# Point mutations in a minibinder against Paenibacillus RNA pyrophosphohydrolase

Target, RNA pyrophosphohydrolase from Paenibacillus: MEHSDKERQIIVTGGAIIRDQHNRILWQKRADSNDWGLPGGGMHAGETVEETMIREVKEETGLAVISSTLYAVYSGERLKYTYPGGDDVVFVMFIFDAVADLEDKIASDGKTLLFEDDDHESVTFVFYPIEEMNIEQINPAQRPLFEDLSQQDQQQGILRN

Starting minibinder: MRDRIFETMREKIREAIKNGSDGSALVRLYYEFVRELKENGVELTRDEKRALFRELLAEVRAQ

This is the structural model for those sequences.
């Protein structure tokens, strides 16, 4: 009798920590899930994971990544997620510290990203300091990342679980 | 003149990386780089500015 877990699809993602000159982080809010997360998305066959991050950032935000370094890789039980449509997945999340070109991209409020591309449906991008965000607002799959960013004084390895 | 803008920026990037700076420091340096180019009449496309700054970063990281 099988009523335990469904077999979950494993999705490799590339995402970016993008900071502005005020040390705020670019957060994406999606209307469909009503939570916040970093820009990024799923890897395509034939890409490196850094290329995935660069492509997803450009597609979602219109921003060009100037440079990046690997921040951390998240995997394991805490990366399980169920999309609003019901799909069950588990992420292997590659997160990069990315420098992006913000020239002429910030709205008059000084923190909201201006829309540039067709991908701006029900998505809002805002620069917030980590201290103004609450974990309950963060997409469940990205809460381990949020905790690490909030506790910046601890030395940690690249692999996070 | 242009050489001095680049050399000054290399020094600032080197110091930022030496200090273990986060991405916000490099974003501030990029804006400064763009401003210095404009103030000195160096007209570059956005792609050219990005490529030059990326080259400066790579040069410093190789040292």
């Amino acid at each position: 009798m099988e009523h335990s877990d469904k077999e979950r699809q494993i999705i490799v993602t590339g995402g970016a920590i993008i900071r502005d000159q005020h040390n705020r982080i670019l957060w994406q809010k999606r209307a469909d899930s009503n939570d916040w997360g970093l820009p990024g998305g799923g890897m395509h066959a034939g890409e490196t994971v850094e290329e995935t991050m660069i492509r997803e950032v450009k597609e979602e935000t219109g921003l060009a990544v100037i440079s990046s370094t690997l921040y951390a890789v998240y995997s394991g039980e805490r990366l399980k997620y169920t999309y609003p449509g019901g799909d069950d997945v588990v992420f292997v999340m590659f997160i990069f510290d990315a420098v992006a070109d913000l020239e002429d991209k910030i709205a008059s409020d000084g923190k909201t990203l201006l829309f540039e591309d067709d991908d701006h449906e029900s998505v809002t991008f805002v620069f917030y300091p980590i201290e103004e965000m609450n974990i309950e607002q963060i997409n469940p799959a990205q809460r381990p990342l949020f905790e690490d960013l909030s506790q910046q004084d601890q030395q940690q390895g690249i692999l996070r679980n | 003149m242009r050489d001095r803008i680049f050399e000054t920026m290399r020094e600032k990037i080197r110091e930022a990386i030496k200090n273990g700076s986060d991405g916000s420091a490099l974003v501030r340096l990029y804006y400064e780089f763009v401003r210095e180019l404009k103030e000195n009449g160096v007209e570059l496309t956005r792609d050219e500015k990005r490529a030059l700054f990326r080259e400066l970063l790579a040069e410093v990281r190789a040292q």

All structures and binding effects described here were computed, and none was measured.

## 1. p.Arg54Leu

Arg54, in the binder's third helix, packed against the target's strand residue Ile66 and hydrogen-bonded to its backbone. Once p.Arg54Leu was introduced, the predicted interaction weakened sharply, so the starting design remained the parent.

The mutant could not be placed reliably on the target. Leucine is hydrophobic enough to suit an isoleucine neighbor, but it is shorter than arginine and its side chain cannot donate a hydrogen bond, which probably mattered here.

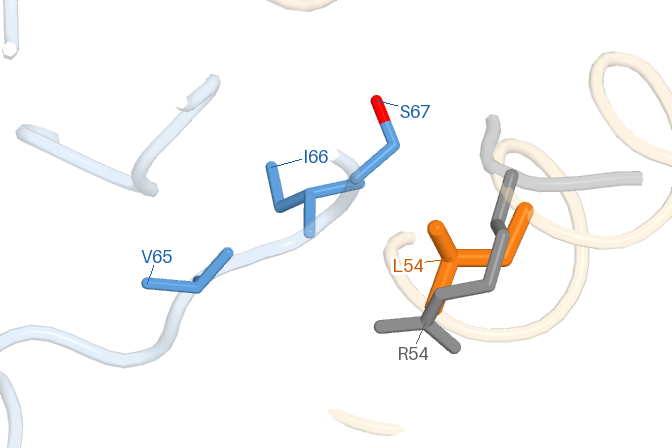
Close-up of p.Arg54Leu near target Val65, Ile66 and Ser67, with the old side chain gray, the new one orange and target residues blue. The close-ups each come from a single predicted structure, whose polar contacts are dashed; the description keeps to bonds found in a majority of the models.

## 2. p.Arg54Tyr

The same arginine, with its packing and backbone bond to target Ile66, was next replaced by tyrosine. This mutation likely disfavored complex formation by a wide margin, and it was dropped.

Again no dependable binding mode emerged. Tyrosine can donate a hydrogen bond, but from the end of a rigid ring. Taken with leucine, this suggests that the site needs arginine's combination of reach, flexibility and a charged donor tip.

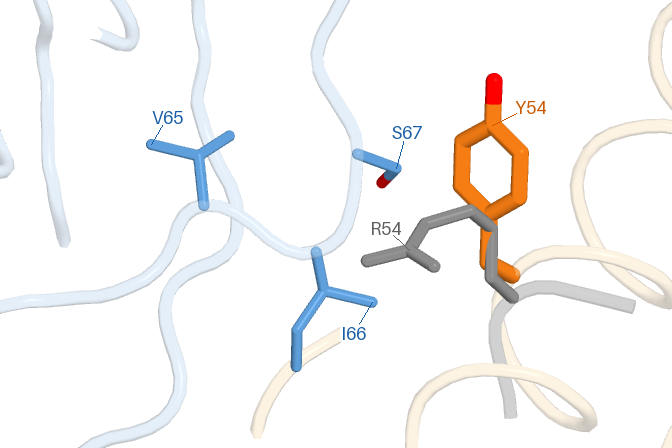
Close-up of p.Arg54Tyr with target Val65, Ile66 and Ser67.

## 3. p.Val27His

Val27, in the binder's second helix, rested against the target's loop residues Asp20 and Gln21. Relative to the parent, p.Val27His seemed in the prediction to disfavor complex formation, and valine was retained.

The model was unsure where this mutant sat. Histidine is larger and more polar than valine, and may have fitted poorly in a space suited to a compact hydrocarbon.

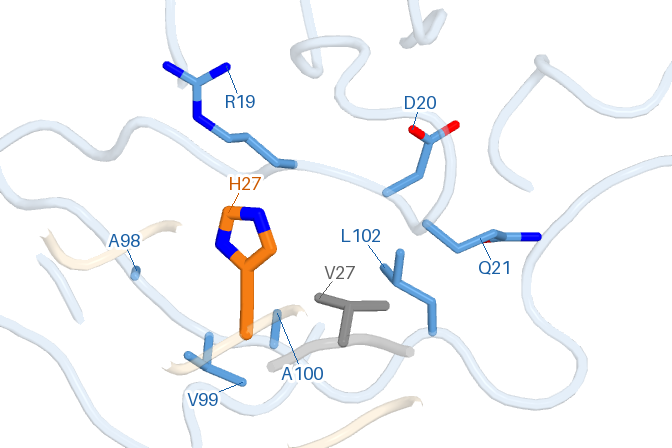
Close-up of p.Val27His with the surrounding target residues, including Asp20, Gln21, Val99 and Leu102.

## 4. p.Val34Met

Further along the second helix, Val34 only grazed target Glu103. The p.Val34Met mutant was classified as affinity-reducing in the prediction and was set aside.

Met34 made no consistent contact with the target, although binder Tyr30 gained a hydrogen bond to target Asp101. These contacts do not readily explain the decline, but they show that an added hydrogen bond need not mean a better design.

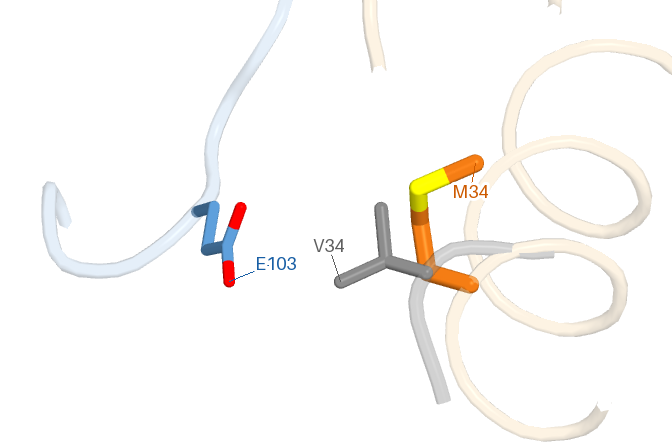
Close-up of p.Val34Met with target Glu103.

## 5. p.Val27Asp

Here Val27, which packed on target Asp20 and Gln21, became aspartate. With p.Val27Asp present, the binder's hold was expected to loosen, and the parent stayed as it was.

No trustworthy arrangement of the complex was found. Aspartate is close to valine in size, but it would bring a negative charge near target Asp20, and shielding a carboxylate from water is costly. As with histidine, polarity seemed unwelcome.

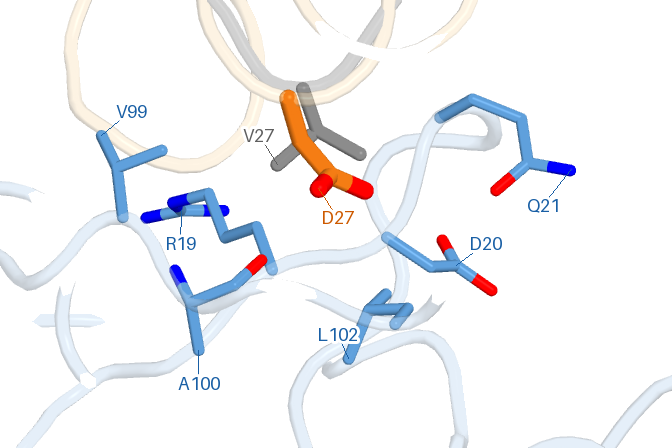
Close-up of p.Val27Asp, overlaid on the parent's pose, with target residues including Asp20, Gln21 and Leu102.

## 6. p.Gly23Ile

Gly23, at the start of the binder's second helix, made only slight contact with target Arg19. Once isoleucine was introduced, the modelled interaction became much weaker, so glycine stayed.

The mutant's position on the target was uncertain. Glycine may have let this end of the helix approach closely, leaving no room for a branched side chain. Isoleucine could also have strained the backbone as it left the preceding loop.

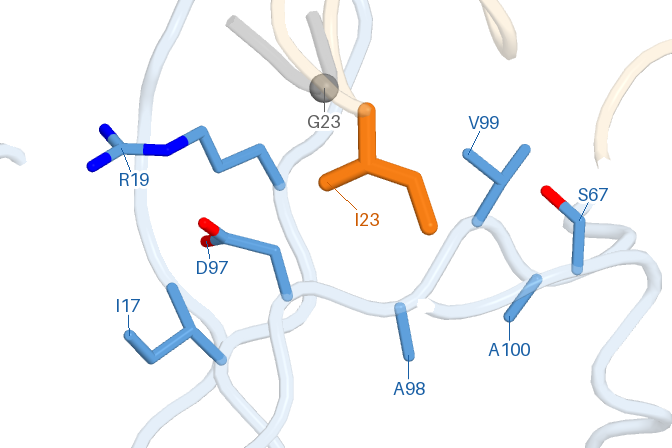
Close-up of p.Gly23Ile, overlaid on the parent's pose, with target residues including Arg19, Ala98 and Val99.

## 7. p.Phe53Leu

Phe53, in the binder's third helix, brushed target Ile66. The p.Phe53Leu mutation was predicted to disfavor complex formation strongly and was not carried forward.

The complex lost its well-defined arrangement, which so light a contact hardly explains. One possibility is that the ring filled space between the binder's helices and supported neighbors such as Arg54, a job the smaller leucine could not do.

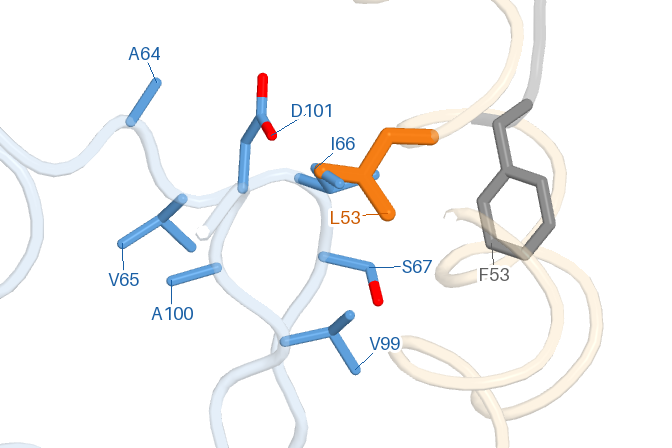
Close-up of p.Phe53Leu, overlaid on the parent's pose, with target residues including Ile66, Val99 and Asp101.

## 8. p.Val27Phe

This mutant put phenylalanine in place of the valine lying against target Asp20 and Gln21. Compared with the parent, it appeared far less able to form the modelled complex, and it was discarded.

The mutant had no reliable placement. Phenylalanine kept the position hydrophobic yet fared worse than histidine or aspartate, so its bulk was the probable problem. Together, these substitutions suggested that the side chain here should be both small and nonpolar.

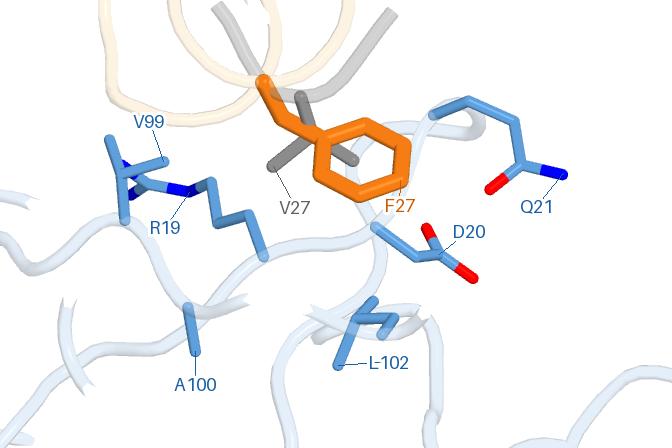
Close-up of p.Val27Phe with target residues including Asp20, Gln21, Val99 and Leu102.

## 9. p.Leu57Phe

Leu57, in the binder's third helix, lightly touched the target strand at Ile66 and Ser67. The prediction classed p.Leu57Phe as affinity-reducing, so leucine was kept.

The model did not settle on a convincing complex. Enlarging a marginal contact can add packing, but this rigid ring may have crowded the strand or the binder's own helices.

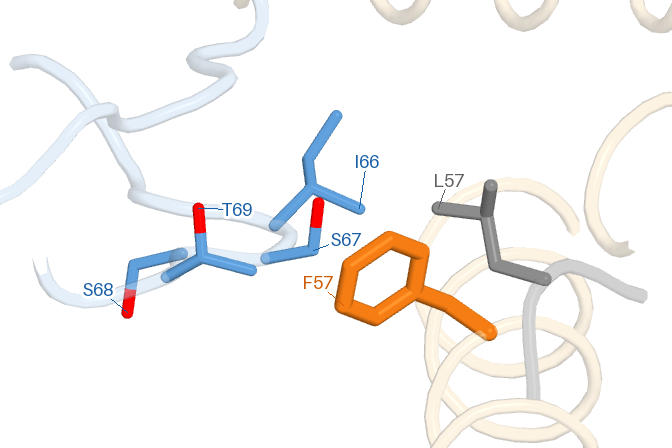
Close-up of p.Leu57Phe with target Ile66, Ser67, Ser68 and Thr69.

## 10. p.Arg50Lys

Arg50, in the binder's third helix, packed on target Ala64 and Asp101 and formed a salt bridge with that aspartate. With lysine in its place, the binder's predicted hold loosened, and the parent was unchanged.

The binding mode became uncertain even though the positive charge was preserved. Arginine's flat guanidinium group can engage both oxygens of a carboxylate while packing against nearby residues, and lysine's smaller amine probably could not match that.

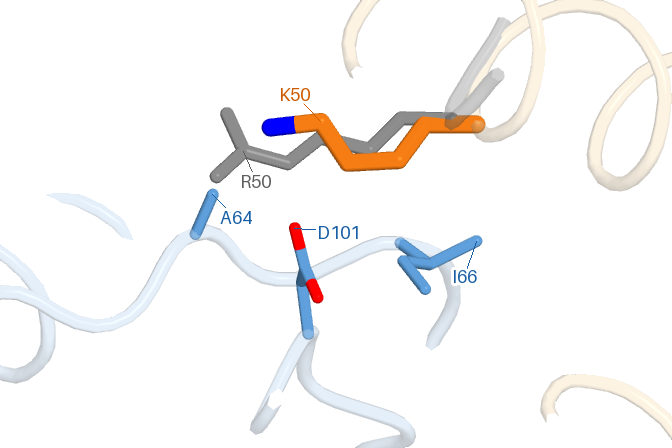
Close-up of p.Arg50Lys with target Ala64, Ile66 and Asp101.

## 11. p.Tyr30Lys

Tyr30, in the binder's second helix, lay against target Ile66 and Asp101. Once p.Tyr30Lys was introduced, the computed interaction weakened greatly, and the mutation was rejected.

No well-supported complex remained. Lysine could in principle pair with Asp101, but its thin, flexible chain offers Ile66 much less surface than a ring does. The aromatic packing was probably worth more than a possible salt bridge.

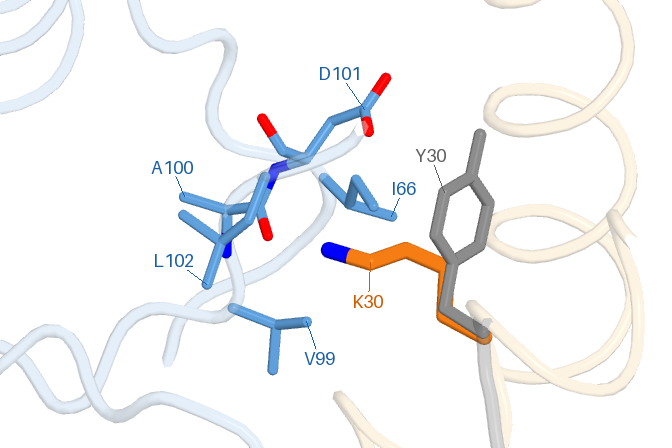
Close-up of p.Tyr30Lys, overlaid on the parent's pose, with target residues including Ile66, Val99 and Asp101.

## 12. p.Asp22Asn

Asp22, in the binder loop leading into the second helix, only skimmed target Arg19 and Asn23. According to the prediction, p.Asp22Asn strongly favored complex formation, and this mutant became the new parent.

Asn22 packed on Arg19 and hydrogen-bonded to Asn23. Binder Ser24 also gained a hydrogen bond to the backbone of target Gln21, and binder Arg46 was no longer close to the like-charged target Lys105.

Aspartate might look like the natural partner for Arg19, but it had formed no salt bridge there. The amide keeps nearly the same shape, adds a hydrogen-bond donor and removes a negative charge near a loop that also carries Asp20. That plausibly let the binder settle more closely against the loop.

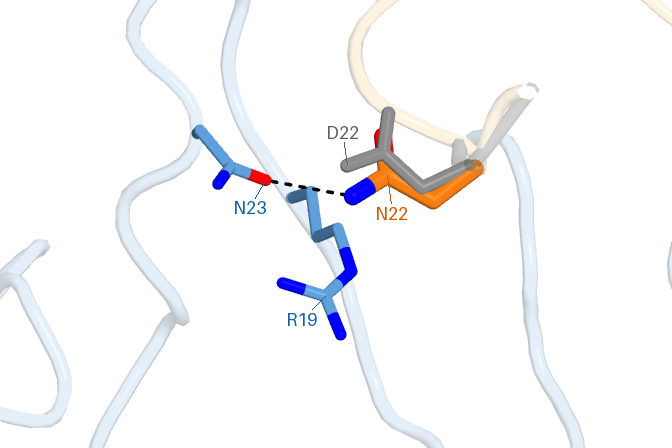
Close-up of p.Asp22Asn with target Arg19 and Asn23.

## 13. p.Tyr31Leu

In the new parent, Tyr31 of the second helix packed on target Gln21. Relative to that parent, p.Tyr31Leu seemed to favor the modelled complex. It was carried forward, giving a parent with p.Asp22Asn + p.Tyr31Leu.

Leu31 itself made only glancing contact with target Gln21, Leu102 and Glu103, but other binder residues changed partners. Val27 traded Gln21 for Leu102, Val34 now packed on Glu103, and the Arg46 salt bridge to Asp104 gave way to one with Asp101. Arg28 lost its hydrogen bond to the Gln21 backbone.

The smaller side chain may have let the helix sit closer to the target's Asp101–Glu103 loop, in which case the benefit came mostly through its neighbors.

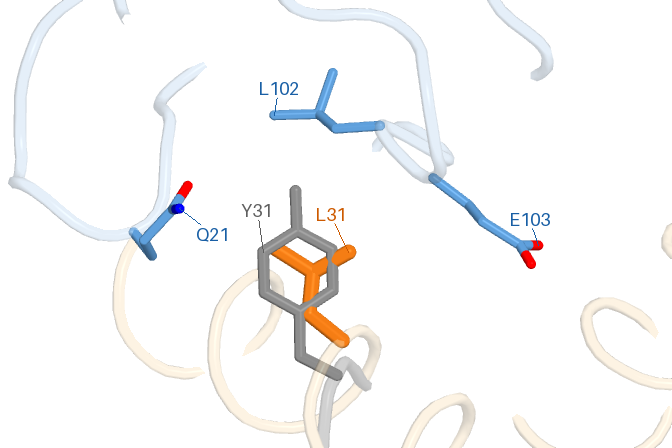
Close-up of p.Tyr31Leu with target Gln21, Leu102 and Glu103.

## 14. p.Arg50Gln

By now binder Arg50 packed on target Ala64, Ile66 and Asp101, and still formed its salt bridge with Asp101. The p.Arg50Gln mutant was predicted to be strongly affinity-reducing and was not kept.

It could not be positioned with any certainty. Glutamine is shorter and neutral, so it cannot form the salt bridge. Since lysine had also fallen short in the earlier parent, both the charge and the shape of arginine appeared to matter.

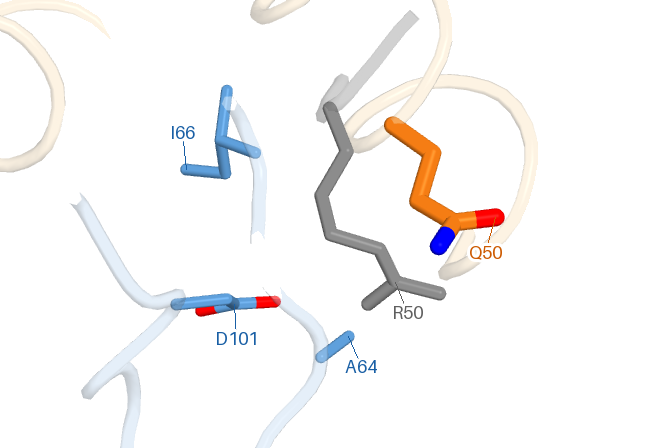
Close-up of p.Arg50Gln, overlaid on the parent's pose, with target Ala64, Ile66 and Asp101.

## 15. p.Ala58Glu

Ala58, late in the binder's third helix, had no regular partner on the target. With p.Ala58Glu present, the binder's hold was expected to stay about the same, so the parent was retained.

Glu58 likewise stayed clear of the target. Binder Arg61 picked up a hydrogen bond to target Ser67, but such a peripheral bond, probably exposed to water, may be worth little.

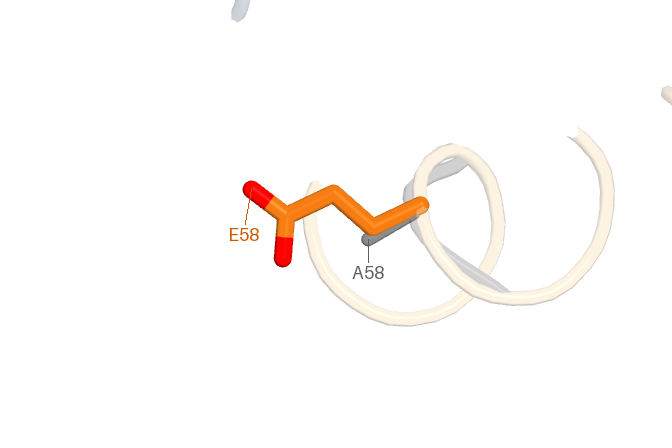
Close-up of p.Ala58Glu, with no target residue near enough to be drawn.

## 16. p.Val42Ile

Val42, in the loop between the binder's second and third helices, made no persistent target contact. Once isoleucine was introduced, the predicted interaction continued essentially unaltered, and the mutation was not adopted.

Ile42 did not engage the target either, so its extra carbon presumably had nothing to add to the interface.

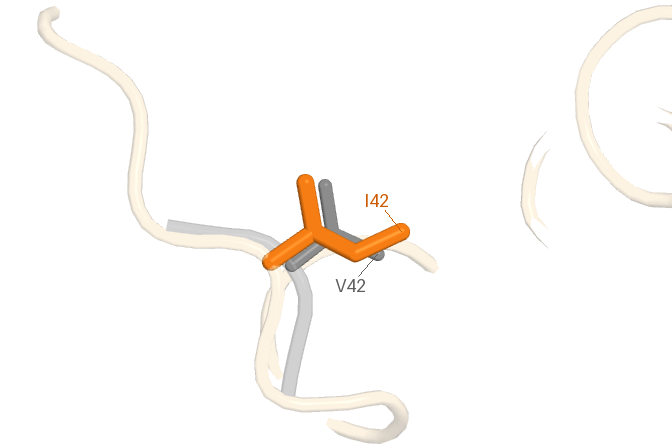
Close-up of p.Val42Ile, with no target residue in range.

## 17. p.Asp47Glu

Asp47, early in the binder's third helix, sat next to Arg46 but had no stable contact of its own with the target. The p.Asp47Glu mutation likely left complex formation about unaffected, and the parent stood.

Glutamate found no partner despite its longer reach. With the charge preserved, the surroundings of Arg46 and Arg50 probably changed little.

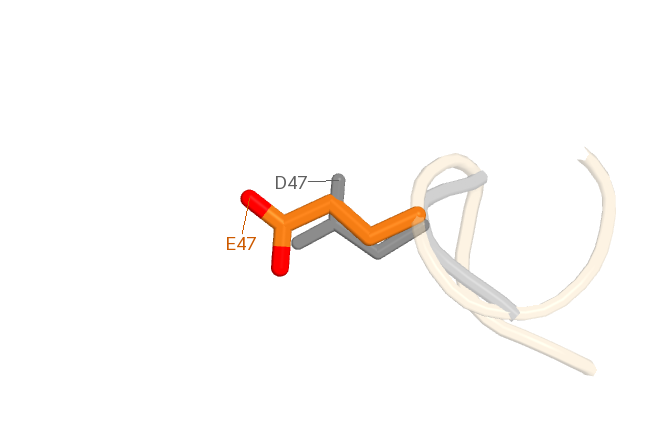
Close-up of p.Asp47Glu, with no target residue close enough to show.

## 18. p.Gln63Glu

Gln63, the binder's C-terminal residue, had no sustained contact with the target. Relative to the parent, p.Gln63Glu seemed to make little difference to the computed complex, and it was not taken up.

Glu63 also remained out of contact. Its added negative charge was probably too far from the binding surface to matter.

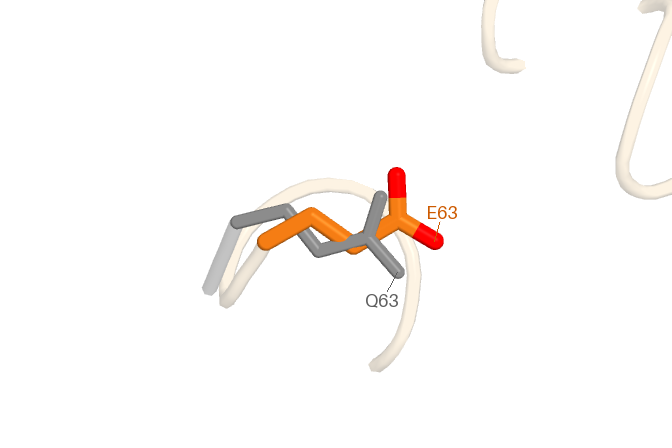
Close-up of p.Gln63Glu, with no nearby target residue to draw.

## 19. p.Ile17Val

Ile17, in the binder's first helix, did not consistently touch the target. The p.Ile17Val mutant was classified as roughly affinity-neutral in the prediction, and isoleucine stayed.

Val17 made no lasting contact either. The second and third helices supplied most of the interface, and this small trim apparently did not disturb them.

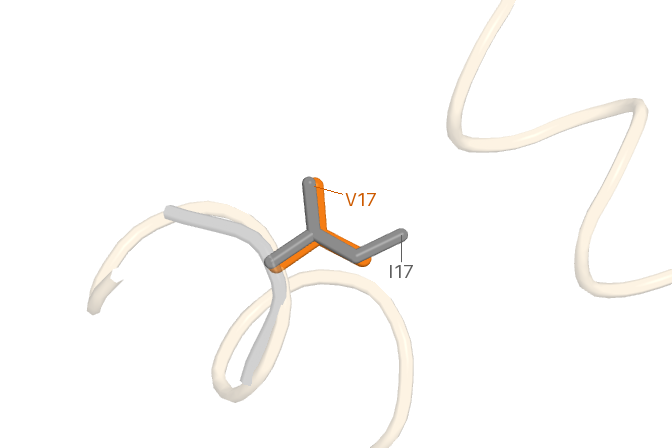
Close-up of p.Ile17Val, with no target residue near enough to appear.

## The resulting design and what this target wants

The best design carried p.Asp22Asn + p.Tyr31Leu. It was predicted to bind far better than the starting design, with a confidently modelled interface.

Final sequence: MRDRIFETMREKIREAIKNGSNGSALVRLYLEFVRELKENGVELTRDEKRALFRELLAEVRAQ

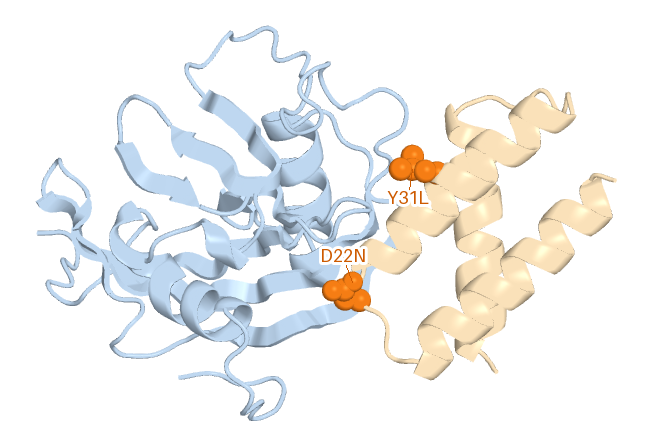
The whole final complex, with the target pale blue, the binder pale orange and the side chains that differ from the start (Asn22 and Leu31) as orange spheres.

At the target's Arg19–Asn23 loop, the predictions favored small, neutral residues. Binder Asn22 packed on Arg19 and bonded to Asn23, while Ser24 bonded to the backbone of Asp20, Gln21 and Asn23. Glycine was preferred to isoleucine at binder position 23.

Along the second helix, they favored nonpolar packing of the right size. Val27 fitted against target Asp20, Val99 and Leu102, the Tyr30 ring lay on Ile66 and Asp101, and Val34 met Glu103. Leucine did better than tyrosine at position 31. Leu26 on target Val99 and Arg28 on target Gln21 also contributed contacts, though neither was varied.

On the third helix, the predictions favored arginine at position 50 for target Asp101 and at position 54 for the Ile66 backbone, with Phe53 and Leu57 left in place. Binder Arg46 paired with Asp101 and Glu103, despite lying near target Lys105 in the final model, and Lys49 paired with Glu103. These last two binder positions were also untested.

The models argued against extra bulk at binder positions 23, 27, 34 and 57, acidic side chains at 22 and 27, giving up the ring at 30 or 53, and replacing Arg50 or Arg54. The mild changes tried away from the interface, at positions 17, 42, 47, 58 and 63, were tolerated but offered no predicted gain.